# Exploring a nanobody's interface with NifQ

The target is the bacterial nitrogen fixation protein NifQ: MSALHLSRPLLNAEQVWLASSHGLPNDRWLARMLASQRFGHSALPDGLGLTPADFEVLLQRHFPGLGQAPGAVLPAASHRRDDCQALEQLLLSHRAGNDPSETWMASILAHGCLGGDHLWYDLGLWSRDDLSALLASNFPALAEQNRFNMKWKKFLYRLLCAGRYCRSPSCQDCIEFSECFGPES

The starting nanobody, numbered sequentially rather than by an antibody scheme, is: ELQLVESGGGLVQAGGSLTVSCAASGFISRISAMGWSRQAPGKERELVAMISRGGRLNYADTVEGRFTISRDNAKNTLYLQMNSLKPEDTAMYYCVAVVFPYGPTSVDYDEYWGQGTQVTVSG

Co-folded model of the target and the binder:
């Protein structure tokens, strides 16, 4: 599956978020992730996996017309915390360096990798093309390295293993193991 | 309480123009964004245009370039100017106000709706 079937409620929610946005980098993808989370179409924790303080700053920066947002609660992760930190560190080391939202995006993507489905789907994005564009904008060196169009979770975990970061059982935890190591659709 | 009252709907021929308006009253200072949603028979509601408190505009692809949303803050009135109307634009048009709750809910917002005004495009 490479794209979500878009419903009217989902499209409407994206527009609500975008109406409050200010034309900053990542606004559309953040709006899509937030819209998807409202309807339970995301594997991300509340606050997109960010700390309450970081989520509040993200909302104030990207959606300033909405007023004060409530704090978000990050899940209490036991063993998966090490994997999330390693993935986040990998992403941060490849950021473009153009916008502070790249640091939040690294944490968001790392949390999405803990899900059991395609990365774009677990993030609440609407297509693989959304994720590819997001990565090309925020982490261009990673986008160039994945020129053979490998599934993004598989690609990222392979880099962790090659870089001596890998302790992840995520492919073992993935309900759809063939989707993790199969050809990208 | 926040109340939204639409007016200006009616019958218009394809290719024509129509303006609908929405008078807002009550706790309007809490509104984060206002907009227009439409519902044709047998279809889901479609949010066609939004304007934020700060004046940022968003349009659905289906109406981009043909519809213009605007707001008169002195009259607390929202307008939708609809040009180049098509039979597909036939719908009940609802004024919508979006209010983010003051509290701990991270992704929730409340929607307030008017009663709607019918727009019918013939031909």
């Amino acid at each position: 599956m490479s794209a979500l079937h878009l419903s009217r409620p989902l499209l409407n929610a994206e527009q609500v978020w975008l109406a409050s946005s200010h034309g900053l980098p990542n606004d559309r993808w953040l709006a899509r992730m937030l819209a998807s989370q409202r309807f339970g179409h995301s594997a991300l924790p509340d606050g997109l996996g960010l700390t309450p303080a970081d989520f509040e700053v993200l909302l104030q920066r990207h959606f300033p017309g909405l007023g004060q947002a409530p704090g978000a609660v990050l899940p209490a992760a036991s063993h998966r915390r090490d994997d999330c930190q390693a993935l986040e560190q990998l992403l941060l080391s490849h950021r473009a360096g153009n916008d502070p939202s790249e640091t939040w995006m690294a944490s968001i993507l790392a949390h999405g990798c803990l899900g059991g489905d395609h990365l774009w789907y677990d993030l609440g994005l609407w297509s693989r093309d959304d994720l590819s564009a997001l990565l090309a904008s925020n982490f261009p060196a990673l986008a160039e390295q994945n020129r053979f169009n490998m599934k993004w979770k598989k690609f990222l975990y392979r880099l962790l293993c090659a870089g001596r970061y890998c302790r992840s059982p995520s492919c073992q935890d993935c309900i759809e193991f063939s989707e993790c190591f199969g050809p990208e659709s | 309480e926040l109340q939204l009252v639409e007016s200006g709907g009616g019958l218009v021929q394809a290719g024509g123009s129509l303006t609908v308006s929405c008078a807002a009253s009550g706790f309007i200072s809490r509104i984060s964004a206002m907009g227009w949603s439409r519902q044709a028979p047998g279809k889901e509601r479609e949010l066609v245009a939004m304007i934020s408190r700060g004046g940022r505009l968003n349009y659905a692809d289906t109406v981009e370039g043909r519809f213009t949303i605007s707001r008169d803050n002195a009259k607390n009135t929202l307008y939708l100017q609809m040009n180049s109307l098509k039979p597909e634009d036939t719908a009940m048009y609802y004024c919508v106000a979006v209010v983010f709750p003051y509290g701990p809910t991270s992704v929730d917002y409340d929607e307030y709706w008017g009663q709607g005004t019918q727009v019918t495009v013939s031909g």

Every structure here is a model, and every verdict on binding is a prediction rather than a measurement.

## 1. What does isoleucine in place of Gly54 do?

Gly54, in the nanobody's CDR2 loop, has no lasting contact with NifQ. With the substitution, the modelled interface improves, and this mutant becomes the parent sequence. Ile54 rests against NifQ's Pro64 and Gly65, probably covering surface that glycine cannot reach.

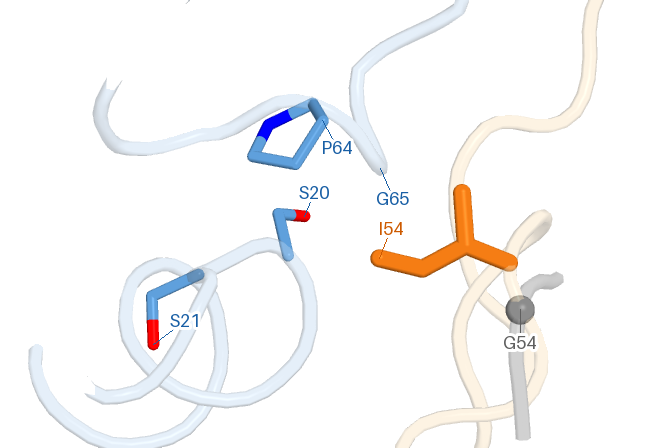
Isoleucine (new, orange) in place of Gly54 (old, gray), with NifQ's Ser20, Ser21, Pro64 and Gly65 (blue). Here and below, any dashes link polar atoms that lie close in one sampled model; the text follows the consensus of the predictions, so the two can differ.

## 2. How does serine in place of Asn58 fare?

Asn58 in CDR2 lies against the target's Ala19. The change is predicted to be neutral and is not kept. Ser58 still meets Ala19 and hydrogen-bonds to NifQ's Gln15, suggesting that either small polar residue suits this spot.

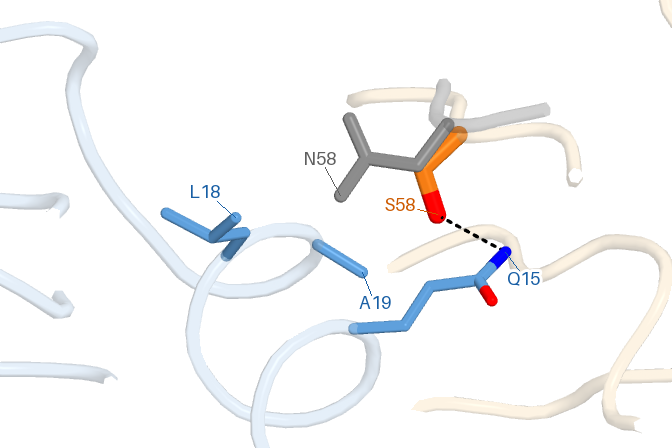
Serine in place of Asn58, near NifQ's Gln15, Leu18 and Ala19.

## 3. What about glutamine, phenylalanine and glycine in place of Tyr102, Gly103 and Val107?

In CDR3, Tyr102 grazes NifQ's Ala69 and Ala72, Gly103 just reaches Ala72, and Val107 leans on the target's Phe55. This mutant ranks better, and all three substitutions carry forward.

Gln102 and Phe103 meet NifQ's Pro70, with Phe103 also covering Ala72, while the Gly107 backbone hydrogen-bonds to its Gln37. The binder's Thr105 gains a backbone hydrogen bond with target Gly47, and binder Glu111 a salt bridge with target Arg38. The loop may be settling closer, though no single substitution can take the credit here.

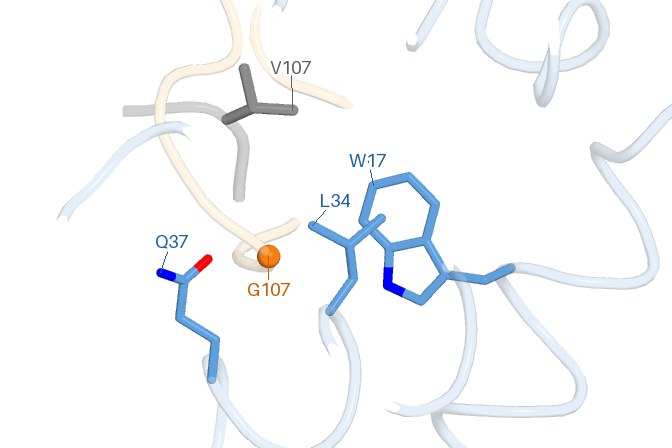
Glycine in place of Val107, near NifQ's Trp17, Leu34 and Gln37, with the old binder overlaid on the new pose.

## 4. What follows from leucine, valine and glutamate in place of Val98, Phe100 and Asp108?

These CDR3 residues all engage NifQ: Val98 touches its Val16, Phe100 its Trp17 and Leu66, and Asp108 forms a salt bridge with its Arg38. The mutant ranks far worse and is dropped. No reliable pose emerges, so a disrupted hydrophobic fit is only a guess.

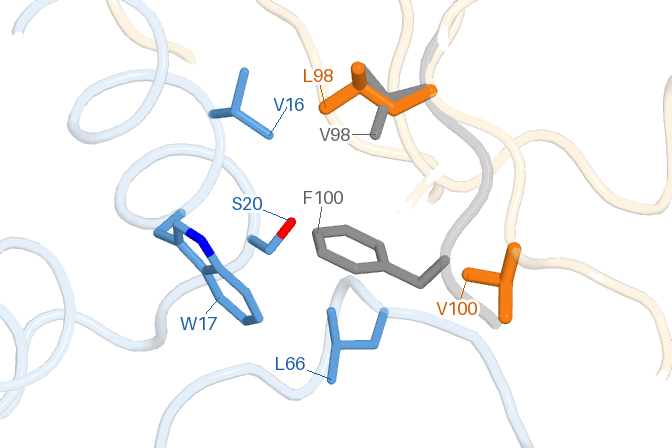
Leucine and valine in place of Val98 and Phe100, overlaid on the parent's pose near NifQ's Val16, Trp17 and Leu66.

## 5. What happens with serines in place of Arg30 and Asn58, and isoleucine in place of Thr105?

Arg30 in CDR1 has no regular partner. Asn58 touches NifQ's Ala19 and bonds to its Gln15 backbone, while Thr105 pairs backbones with its Gly47. Predicted to bind more tightly, this mutant becomes the parent sequence.

Ser30 stays unengaged, and Ser58 only brushes the target. Ile105 keeps the backbone bond and adds contacts with NifQ's Asp46, Phe55 and Pro75, as the binder's Phe103 shifts from target Pro70 and Ala72 to Pro52. Better nonpolar packing is plausible, but the substitutions' effects are not separated.

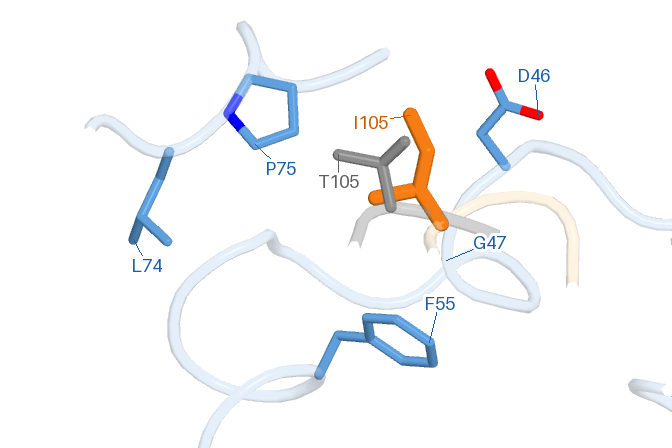
Isoleucine in place of Thr105, near NifQ's Asp46, Gly47, Phe55 and Pro75.

## 6. How do aspartate, isoleucine and asparagine in place of Ser52, Phe103 and Ser106 compare?

Ser52 in CDR2 hydrogen-bonds to NifQ's Ala19 backbone, and Ser106 in CDR3 pairs backbones with its Arg38. Phe103 nestles among the target's Pro52, Phe55, Glu56, Leu74 and Pro75. The modelled interface deteriorates, so the parent sequence stays.

Both hydrogen bonds disappear, Asp52 meets NifQ's Gly65, and Ile103 holds only its Phe55 and Leu74. Aspartate cannot donate serine's hydrogen bond, and isoleucine spans less than a ring; either could contribute.

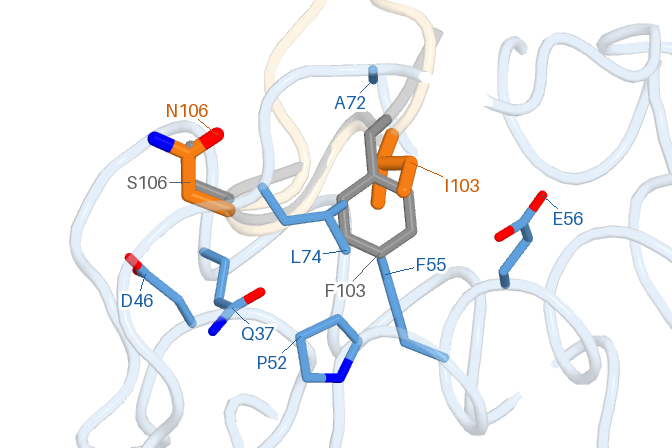
Isoleucine and asparagine in place of Phe103 and Ser106, near NifQ's Gln37, Asp46, Phe55 and Leu74.

## 7. What comes of serine, leucine and valine in place of Arg53, Gln102 and Gly107?

Arg53 in CDR2 lies along NifQ's Gly65 and Gly67, Gln102 touches its Ala72, and Gly107 skims its Trp17, Leu34, Gln37 and Arg38. Predicted binding is much weaker, and the mutant is set aside.

Ser53 bonds to the target's Gly65 backbone, Leu102 loses steady contact, and Val107 presses on target Trp17 and Phe55. The binder's Phe100 and Phe103 both shed contacts, hinting that CDR3 is displaced.

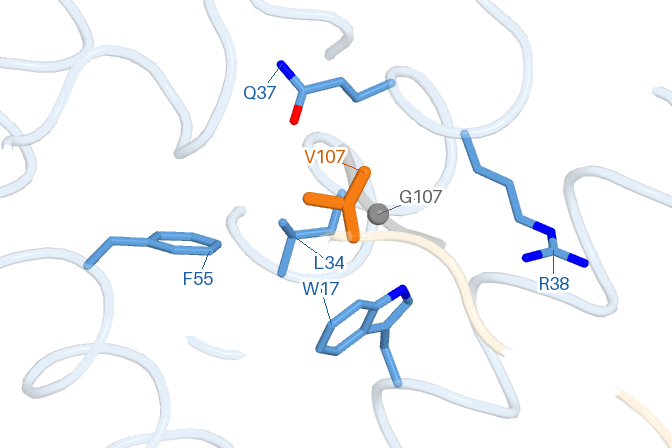
Valine in place of Gly107, near NifQ's Trp17, Gln37 and Phe55.

## 8. What does valine in place of Gly107 do alone?

Gly107 again starts in light contact with NifQ's Trp17, Leu34, Gln37 and Arg38. The substitution is predicted to be deleterious, though less so than the preceding trio, and glycine stays.

Val107 reaches the target's Leu34, Gln37 and Phe55, but the binder's Phe100, Gln102 and Phe103 lose target Val16, Ala72 and Pro52, respectively. A branched side chain here seems to gain its contacts at the expense of the surrounding loop.

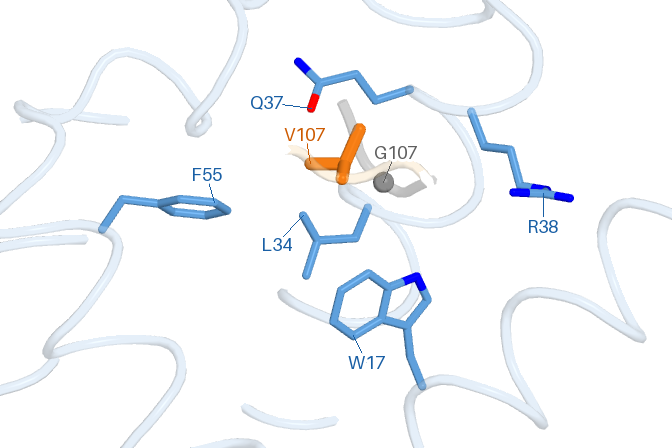
Valine in place of Gly107, beside NifQ's Leu34, Gln37 and Phe55.

## 9. What about leucine in place of Ser32, with asparagines in place of Ser58 and Gly107?

Ser32 in CDR1 touches NifQ's Leu66 and hydrogen-bonds to its backbone, whereas Ser58 and Gly107 make only glancing contacts. The mutant ranks far worse and is discarded. It cannot be placed with confidence, though leucine lacks serine's hydroxyl and asparagine might crowd position 107.

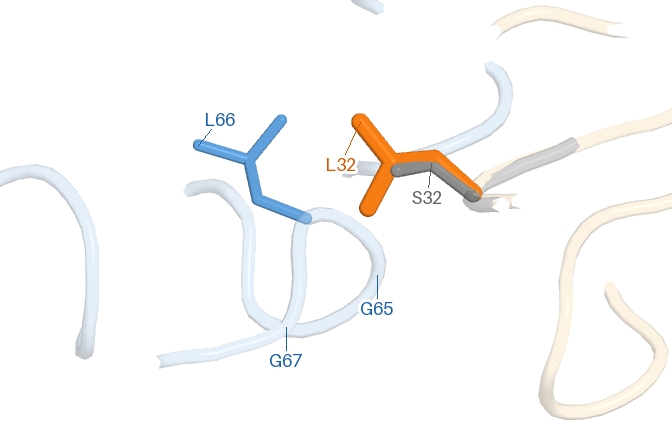
Leucine in place of Ser32, overlaid on the parent's pose near NifQ's Gly65, Leu66 and Gly67.

## 10. How do arginine, glycine and threonine in place of Ile54, Arg56 and Ser106 fare?

Ile54 covers NifQ's Pro64 and Gly65, and Ser106 pairs backbones with its Arg38. Arg56 in CDR2 touches the target's Ala19 and bonds to its Leu18 backbone. This mutant is predicted to bind more weakly and is not kept.

Arg54 retains isoleucine's partners, but Gly56 hardly reaches Ala19, and Thr106 trades the backbone bond for contact with NifQ's Asp46. The lost hydrogen bonds may outweigh gains elsewhere.

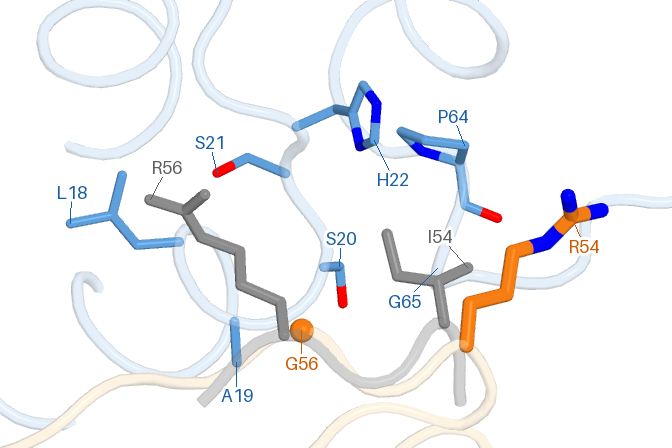
Arginine and glycine in place of Ile54 and Arg56, near NifQ's Leu18, Ala19, Pro64 and Gly65.

## 11. What does serine in place of Arg53 do alone?

Arg53 rests on the target's Gly65 and Gly67. The ranking is essentially unchanged, so arginine remains. Ser53 hydrogen-bonds to the Gly65 backbone, perhaps offsetting the lost packing. This substitution alone therefore does not explain mutant 7.

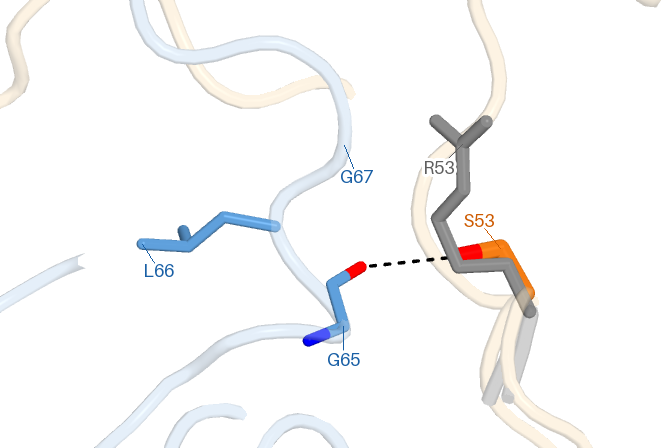
Serine in place of Arg53, near NifQ's Gly65, Leu66 and Gly67.

## 12. What happens with leucine, lysine and tyrosine in place of Val98, Phe103 and Glu111?

In CDR3, Val98 touches NifQ's Val16, Phe103 fills the patch around its Phe55, and Glu111 now only grazes its Arg38. The combination is predicted to be strongly deleterious and is dropped. There is no trustworthy pose to inspect. Lysine's charge may suit that largely nonpolar patch poorly, and Leu98, shared with mutant 4, is another suspect.

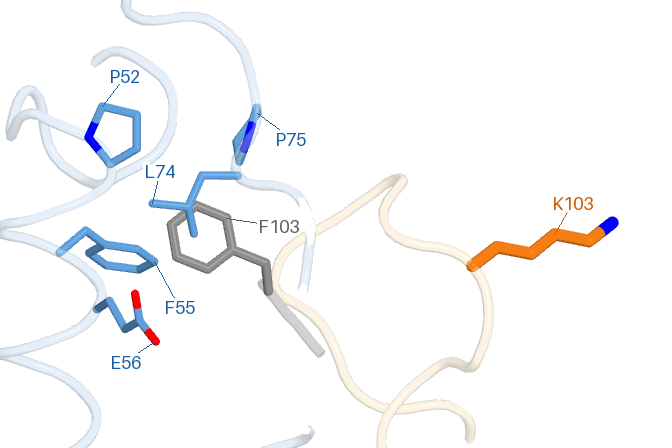
Lysine in place of Phe103, overlaid on the parent's pose near NifQ's Pro52, Phe55 and Leu74.

## 13. What about asparagine in place of Ser32, with glycines in place of Arg56 and Phe103?

Ser32 and Arg56 bond to NifQ's backbone at Leu66 and Leu18, respectively, and Phe103 occupies its Phe55 patch. The mutant ranks worse, leaving the parent sequence in place. Asn32 preserves serine's contacts, while both glycines nearly lose touch with the target, making the missing side chains the likelier cause.

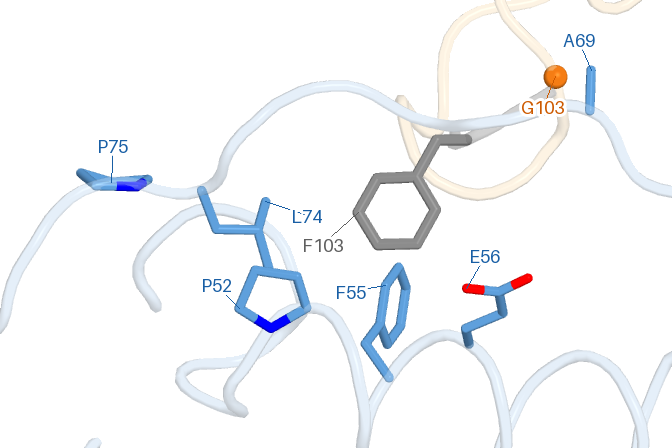
Glycine in place of Phe103, near NifQ's Pro52, Phe55, Ala69 and Leu74.

## 14. How does isoleucine in place of Leu57 compare?

Leu57 in CDR2 makes no persistent contact with NifQ. The modelled interface holds about level, and leucine is retained. Ile57 is equally unengaged, which probably explains why this conservative swap matters little.

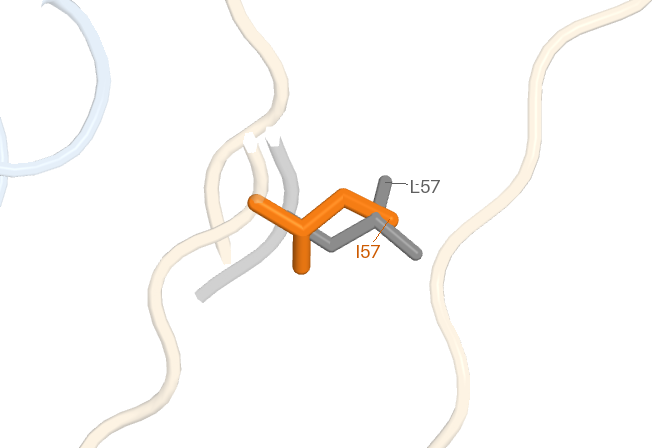
Isoleucine in place of Leu57, with no NifQ residue close enough to draw.

## 15. What follows from valine, tyrosine and methionine in place of Arg53, Phe103 and Tyr109?

Arg53 meets NifQ's Gly65 and Gly67, and Phe103 its Phe55 patch. Tyr109 in CDR3 lies against the target's Ala13, Val16 and Arg38, and its backbone hydrogen-bonds to that arginine. The ranking is far worse, and nothing carries forward. Without a dependable pose, the cause is uncertain: losing the ring at 109 or burying a hydroxyl at 103 could each be costly.

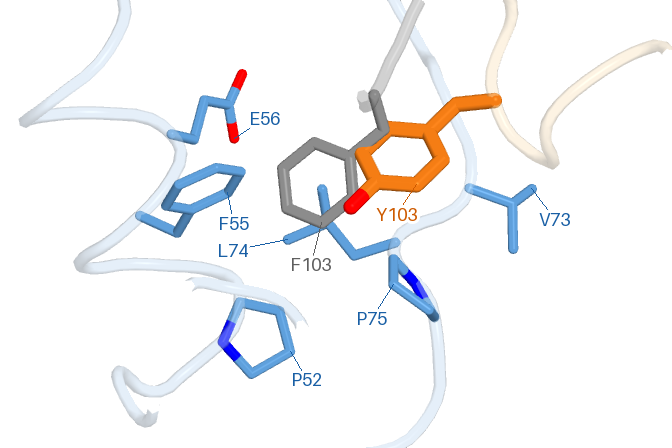
Tyrosine in place of Phe103, overlaid on the parent's pose near NifQ's Pro52, Phe55 and Leu74.

## 16. What comes of tyrosine, threonine and arginine in place of Gln102, Ile105 and Ser106?

Gln102 touches NifQ's Ala72, and Ile105 its Asp46, Phe55 and Pro75. Ile105 and Ser106 also pair backbones with target Gly47 and Arg38, respectively. The set is predicted to be neutral and is not adopted.

Tyr102 still meets Ala72, Thr105 and Arg106 both touch Asp46, and the backbone bonds survive. Main-chain geometry may matter more here than side-chain identity, which cautions against crediting Ile105 alone for mutant 5.

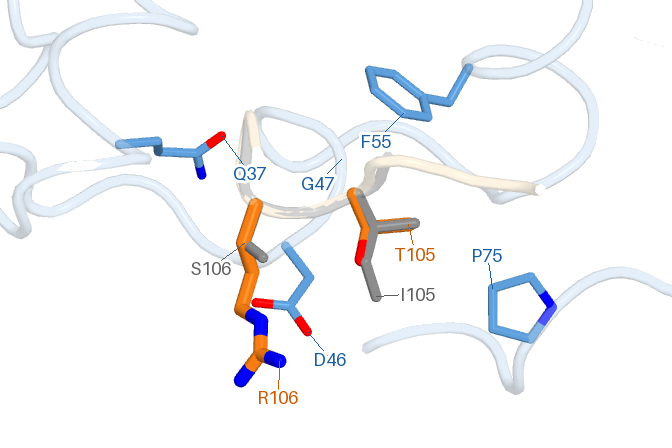
Threonine and arginine in place of Ile105 and Ser106, near NifQ's Asp46, Gly47 and Phe55.

## 17. How do asparagine, glycine and arginine in place of Ser32, Phe103 and Pro104 fare?

Ser32 bonds to NifQ's Leu66, Phe103 covers its Phe55 patch, and Pro104 in CDR3 sits against its Trp17 and Leu59. The modelled interface deteriorates, and the parent sequence stands.

Asn32 again keeps serine's contacts, but Gly103 merely brushes target Val73, and Arg104 finds no stable partner. Removing both rings probably sacrifices nonpolar packing and loosens the loop.

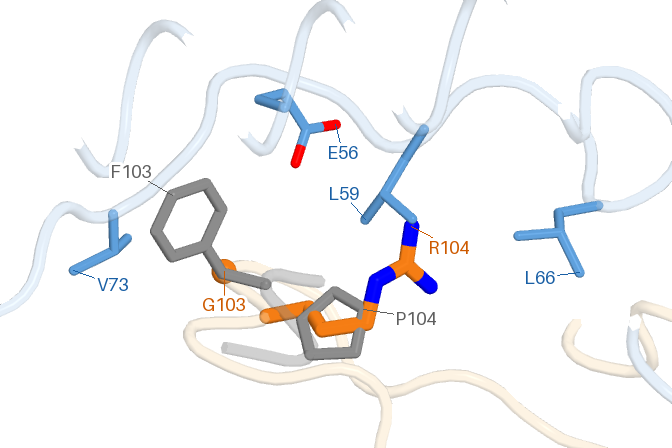
Glycine and arginine in place of Phe103 and Pro104, near NifQ's Leu59 and Val73, with the old binder overlaid on the new pose.

## 18. What about asparagine, methionine and valine in place of Ile54, Val98 and Phe100?

Ile54 rests on NifQ's Pro64 and Gly65, Val98 on its Val16, and Phe100 on its Val16, Trp17 and Leu66. Predicted to bind far more weakly, this mutant is dropped.

Asn54 exchanges packing for a hydrogen bond to the Pro64 backbone, Met98 still touches Val16, and Val100 reaches only Leu66. Reduced hydrophobic coverage is a likely reason, though each substitution's share is unknown.

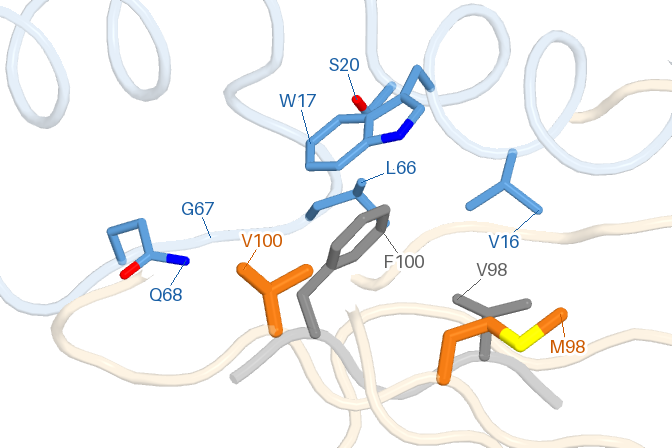
Methionine and valine in place of Val98 and Phe100, near NifQ's Val16, Trp17 and Leu66.

## What does NifQ want from a binder?

Mutant 5 is the best design overall, ranking far better than the start with a confidently modelled interface. It carries Ser30, Ile54, Ser58, Gln102, Phe103, Ile105 and Gly107.

Its sequence is: ELQLVESGGGLVQAGGSLTVSCAASGFISSISAMGWSRQAPGKERELVAMISRIGRLSYADTVEGRFTISRDNAKNTLYLQMNSLKPEDTAMYYCVAVVFPQFPISGDYDEYWGQGTQVTVSG

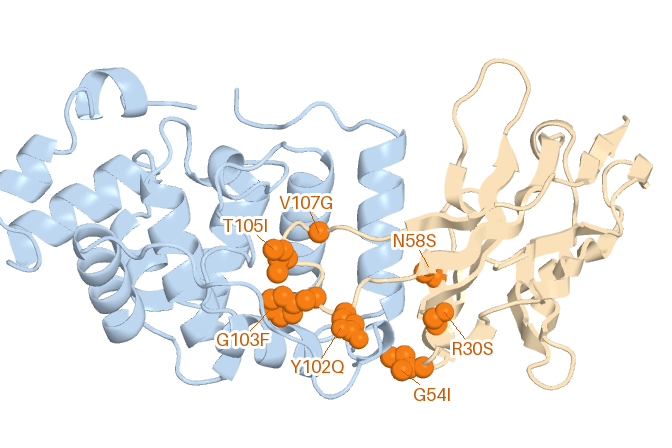
The final complex, with NifQ pale blue, the nanobody pale orange and side chains that differ from the start as orange spheres.

The predictions favor a CDR3 that lays nonpolar side chains across NifQ. Val98, Phe100, Pro104 and Tyr109 gather around the target's helical Val16 and Trp17, while Phe103 sits among its Pro52, Phe55, Leu74 and Pro75. Single substitutions give the clearest preferences: isoleucine over glycine at binder position 54, and glycine over valine at 107.

Hydrogen bonds complete the modelled fit. The binder's Ser32, Ser52 and Arg56 reach NifQ's backbone, its main chain at 105 and 106 pairs with target Gly47 and Arg38, and its framework backbone at Arg45 and Leu47 holds target Asn12. Binder positions 53, 57 and 58 tolerate the single swaps tried.

Although the evidence comes from combined substitutions, the predictions argue against shrinking Phe100, replacing Phe103, Pro104 or Tyr109, enlarging Val98, or removing the hydrogen-bond donors at binder positions 32, 52 and 56.